Fitting a helical minibinder to methyltransferase G

The site on ribosomal RNA small subunit methyltransferase G poses a problem of mixed chemistry. Nonpolar groups on its helices and loops lie among acidic and other polar side chains, so a binder must cover the former without stranding the latter away from water or a partner. Every structure and binding outcome here is computed, not measured.

Target sequence: MNAREAARPPRDAPVRNAPGTTPVYRTGRDGSVRVSDRPFSRAALARHTVRMTVDITALRPVLDAGLQQLSLDPALAEPLLDYLALLQRWNATYNLTAIRDPHEMLVKHLLDSLAMQPYVAGLTSLADLGTGPGLPGIPLAIATPGLRVTLVESNGKKARFLREAVRQLRLNEVTVAETRIEAFQPETPFAAITARALATLPQILALGGHLLAADGHLLAMKGVVPDDEIAALPPGWQVQAIHRLQVPGLSAERHLLDIARSRA

Starting minibinder, 78 residues: MMSYREQFREALREAREVYKRMRETGVSEELEKEFMELLRKAARVFLKALNDPEIRKLLMELRKLYRKVKELKRKQNQ

Computed backbone of the complex, before any changes:
């Protein structure tokens, strides 16, 4: 459960959350100064943008190698780097992810998201539940032309980032739904829903099962196969497949669980 | 059998040789392709050994070299 989305600290990294986040704010001091109450200045943001953009472009050889290992089109590298640069720039102000190291962002966010691309390639629509900064939804949208992606996120700061990312990256088939999952009522149900959230499989279905078409699939990313969560699936849902994923640069186990309504 | 560290260092050394040729003869499409394939070879080693501190250090050298070639190409095209 720690979280495919949760940052894994590097072995020797300093505290990656500038805040005073987890207790640094009040424990005060195990090193990090909390995020200031003051708004981030435009001059400081501009300076950060220039440095981060240069660092991100230098990751191109690593992204090329990762795409090759995933058998994905090398032409995807530029829009994917643009997304990472945008995420890194906004993260300086909005704390969108705890991962600050650019090569860790590439592996743990981008390549991790893309590892499931083959399983969405034939779909017409996908809802990314609790998408956060757009993971896995934005990488999948970039990599899968023709897939309509809805990014479901209730946090206002994160939704603002998502709208800007969709606009700047010109993701014409991506929609941002700023809402709680359980309150979301789309006009048309989805062929699939996905989640990288920390929620259990029964909890994901309780929150978002109503979003699926009758023949729709939950595509849930998990580390180890979660036997207890599978055993707890509500009546009417069953595992269709369990796919072991190989994420370039990640040694931990990764699985994609394909769950659908039981046939009558 | 070469260790991951030795594999990375060898690919990086070869990439530096291509960079030297670029400085002598200019950046050509052929040299740029050769250079990038060597960097990708090193990057594949990095992806297999992500947590090795020496490999992370070597990756910083790879990124510096990549930036040098980008700058060289930019000046050449002005």

Each candidate makes one swap in the working design, the best binder so far, and is compared with it.

L39F changes a leucine on binder helix 2 that rests against target P61. With L39F in place, predicted binding is far weaker than for the working design. No reliable pose emerges, so we can only infer that the ring is too bulky here.

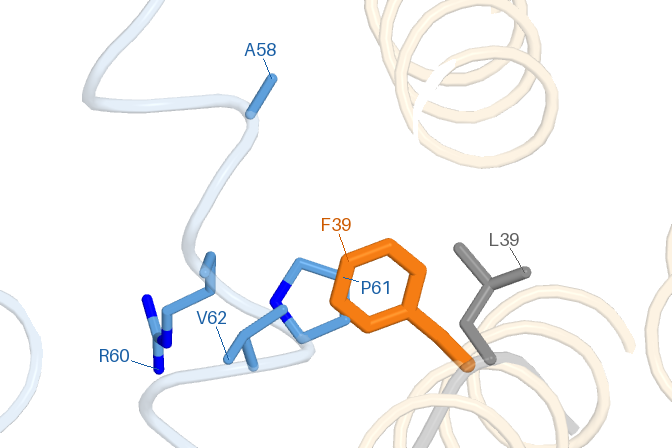
L39F laid onto the earlier design's pose, with the old side chain gray, the new one orange and target A58, R60, P61 and V62 blue. Dashes in these pictures mark polar contacts in a single prediction; a bond that most other predictions lack is treated as absent in the text.

P53S replaces a helix 3 proline that has no lasting contact with the target. Think of P53S as a predicted downgrade to binding. The binder's placement becomes uncertain, and the contacts do not explain why. Proline's rigid backbone may help position the helix.

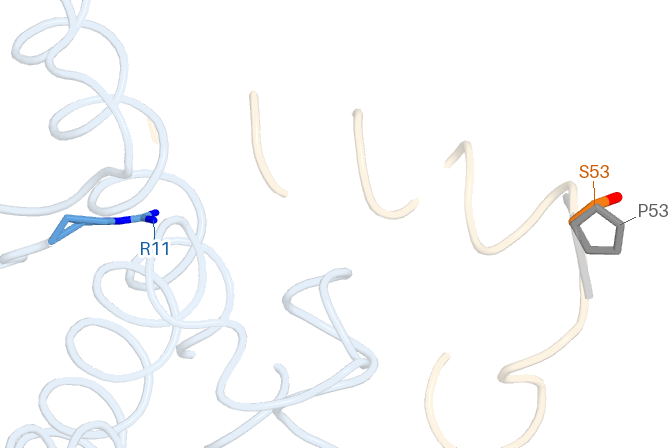
P53S, shown with target R11.

L47Y alters a helix 2 leucine nestled among target V62, A65, P248 and G249. If L47Y is introduced, the computed verdict for binding is severe impairment. The variant has no dependable pose. A niche between a helix and a loop probably cannot hold tyrosine's long, polar-tipped ring.

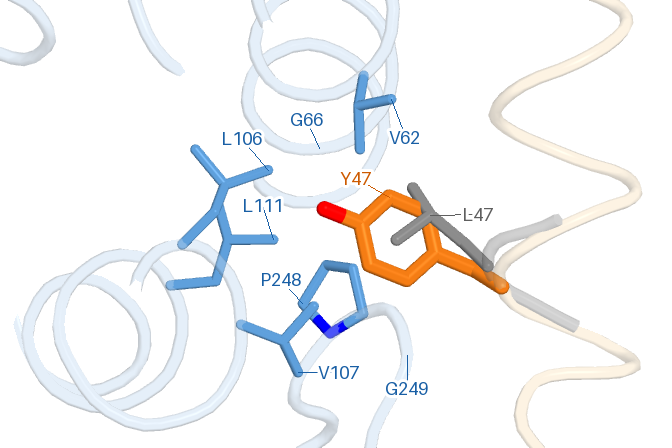
L47Y laid onto the earlier design's pose, with target V62, G66, L106, V107, L111, P248 and G249.

R44H exchanges a helix 2 arginine that hydrogen-bonds to target Q68. Against the working design, the R44H variant loses heavily on predicted affinity. Its contacts cannot be assigned reliably, but the shorter histidine plausibly fails to reach the glutamine.

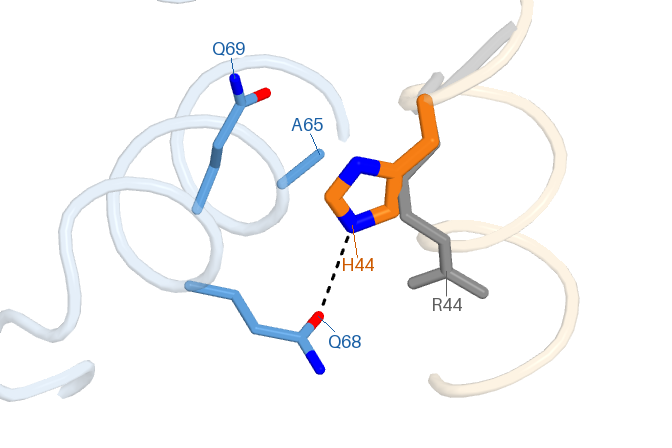
R44H, shown with target A65, Q68 and Q69.

Y66F removes the hydroxyl from a helix 3 tyrosine lying against target A58, R60 and P61. With Y66F in place, modelled binding is weaker. The pose is uncertain, but since the ring remains, the hydroxyl seems to matter, perhaps by suiting a partly wet edge of the interface.

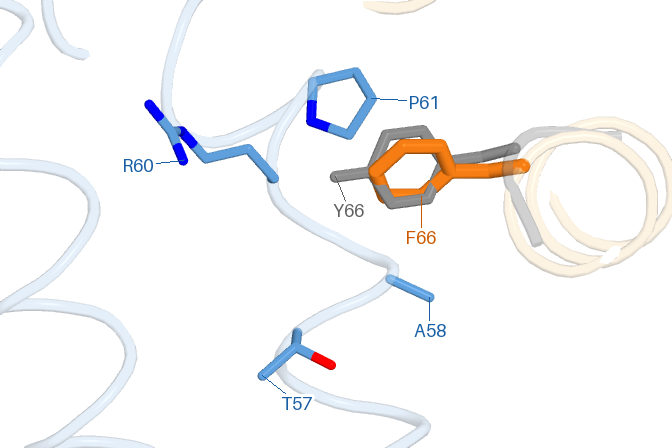
Y66F, shown with target T57, A58, R60 and P61.

L62T puts a small polar residue in place of a helix 3 leucine touching target P61. Think of L62T as a predicted upgrade, and it joins the working design. Threonine makes no consistent target contact, while binder loop residue L50 shifts from target V107 to G249, L250 and S251. Losing bulk may let the binder settle differently.

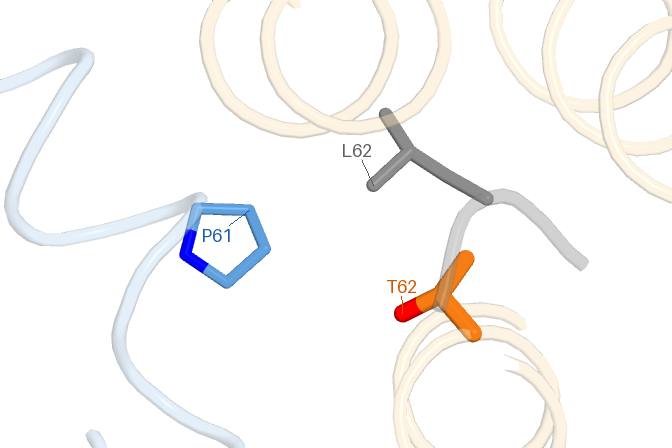
L62T, shown with target P61.

R56K changes a helix 3 arginine that forms a salt bridge with target D101. If R56K is introduced, the computed verdict for binding is improvement, so the swap is kept. The lysine only grazes target E104, which hardly explains the gain. It does preserve a positive charge near acidic residues.

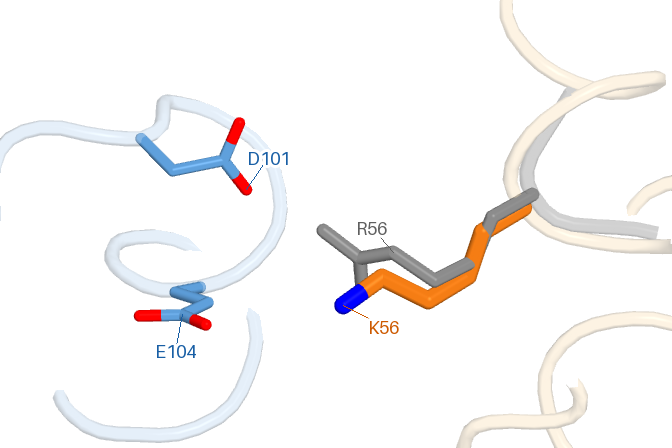
R56K, shown with target D101 and E104.

R63E reverses the charge of a helix 3 residue that now leans on target A58 and H103. Against the working design, the R63E variant wins on predicted affinity and is carried forward. Glutamate keeps both contacts and adds a hydrogen bond to H103. Binder K56 gains a salt bridge with target D101 and contact with H103, and binder R44 regains its bond to target Q68. Meanwhile binder M36 leaves target P61, and binder L47 loses a backbone hydrogen bond with target G249. The new polar network probably outweighs these losses.

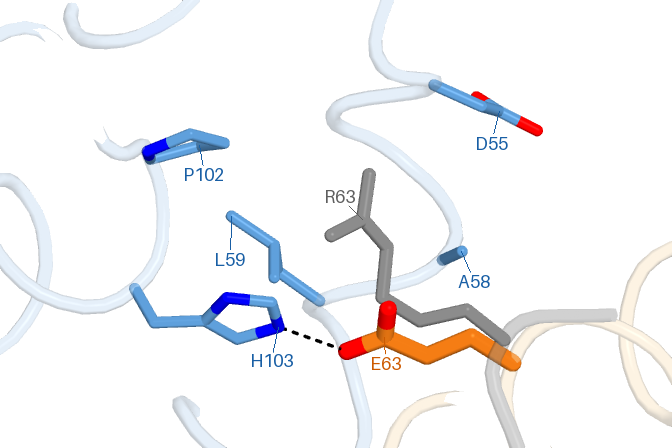
R63E, shown with target D55, A58, L59, P102 and H103.

L59N places an amide where a leucine of binder helix 3 covers target V62 and H103. With L59N in place, binding is expected to be far weaker. Asparagine hydrogen-bonds to target H103, which binder F46 now also touches, but binder K56 loses its hold on D101 and H103. The new bond apparently cannot repay the lost nonpolar cover and salt bridge.

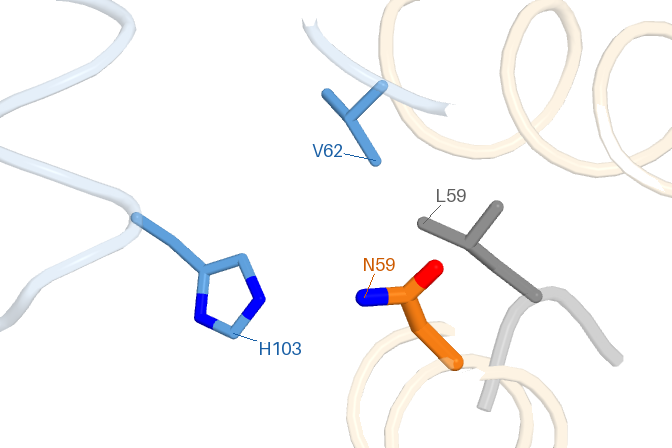
Binder swap L59N, shown with target V62 and H103.

A43I enlarges a helix 2 alanine that sits against target P61 and V62. Think of A43I as a large downgrade to predicted binding. No trustworthy pose results. The helices likely approach so closely here that a branched side chain holds them apart.

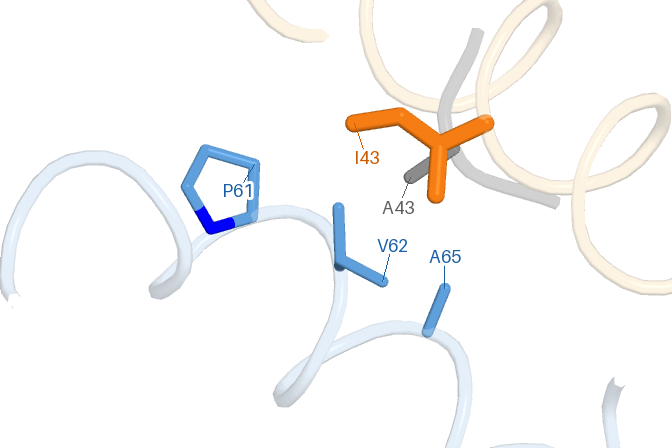
A43I, shown with target P61, V62 and A65.

L39Y returns to the helix 2 leucine beside target P61. If L39Y is introduced, the computed verdict for binding is severe impairment. Tyrosine still meets P61 and hydrogen-bonds to the backbone of target A58, but binder R40 loses its contact and salt bridge with target D64, and binder R44 its bond to target Q68. Together with L39F, this suggests that an aromatic ring here displaces helix 2.

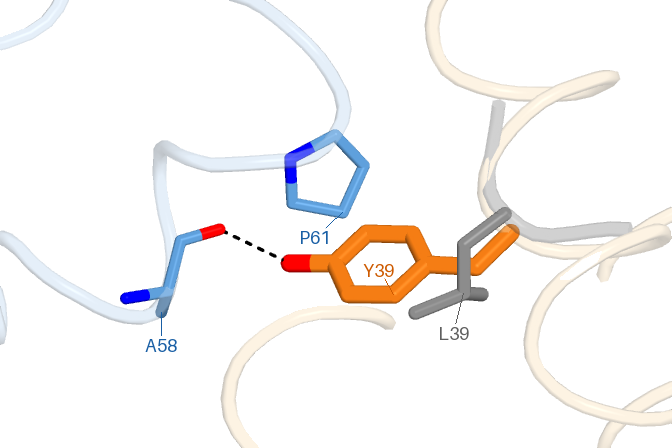
L39Y, shown with target A58 and P61.

F46Y adds a hydroxyl to a helix 2 phenylalanine in contact with target V62. Against the working design, the F46Y variant roughly ties on predicted affinity, and phenylalanine stays. Tyrosine makes the same contact, so its hydroxyl seems to add and cost little.

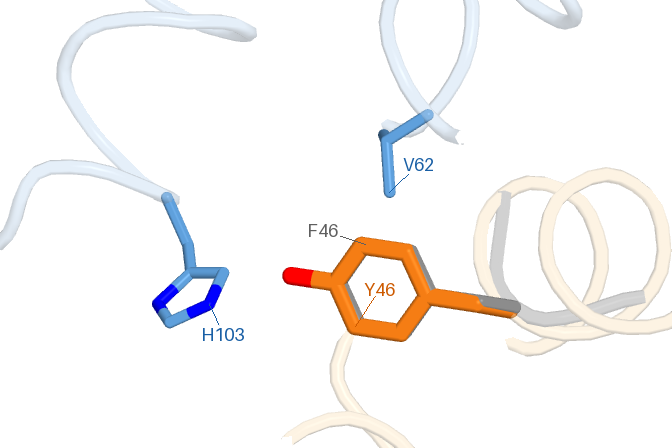
F46Y, shown with target V62 and H103.

Y66K puts a flexible, charged chain in place of the helix 3 tyrosine, which now rests on target A58. With Y66K in place, modelled binding is far weaker. Lysine merely brushes target T57 and A58. Read alongside Y66F, this suggests that the position prefers a broad ring with a polar tip.

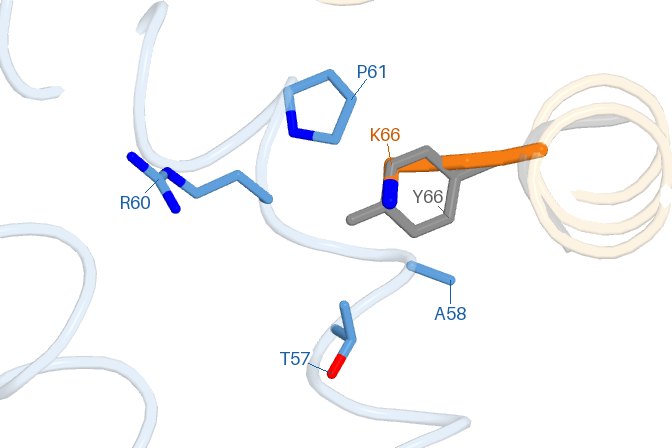
Y66K, shown with target T57, A58, R60 and P61.

E63I replaces the helix 3 glutamate that touches target A58 and H103 and hydrogen-bonds to the latter. Think of E63I as a large predicted downgrade. Isoleucine lies against target A58 and L59 but gives up H103. Binder F46 picks up contact with that histidine, and binder L47 recovers its backbone bond to target G249. Neither arginine nor isoleucine makes glutamate's hydrogen bond, which may be why both rank below it.

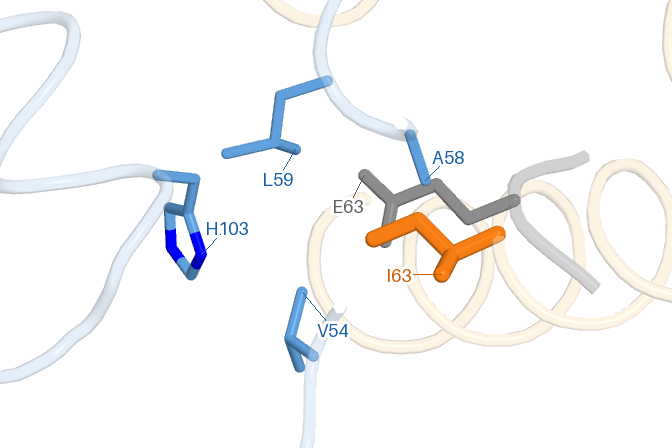
E63I, shown with target V54, A58, L59 and H103.

The best design in the series carries L62T, R56K and R63E. Its predicted binding is far better than that of the start, and its interface is modelled with confidence.

Final sequence: MMSYREQFREALREAREVYKRMRETGVSEELEKEFMELLRKAARVFLKALNDPEIKKLLMETEKLYRKVKELKRKQNQ

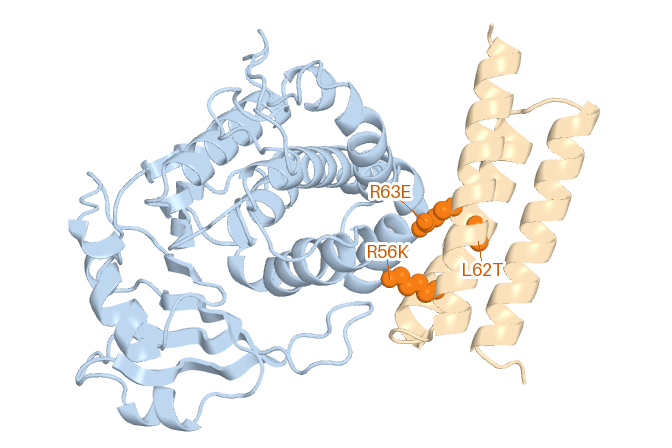
The whole final complex, with the target pale blue, the binder pale orange and the side chains that differ from the start as orange spheres.

The predictions favor a closely fitted nonpolar center over target P61 and V62: leucines at binder positions 39, 47 and 59, a small alanine at 43, and phenylalanine or tyrosine at 46. Binder L47 and L50 extend this cover to the target loop from P248 to S251. Tyrosine is preferred at binder position 66, threonine over leucine at 62, and proline over serine at 53.

Around that center, they favor matched polar partners: binder R40 with target D64, R44 with target Q68, K56 with target D101, and E63 with target H103. They disfavor aromatic rings at binder positions 39 and 47, bulk at 43, a shorter side chain at 44, an amide at 59 and a nonpolar residue at 63. In these models, a new hydrogen bond is a poor trade when it costs the packing or salt bridges around it.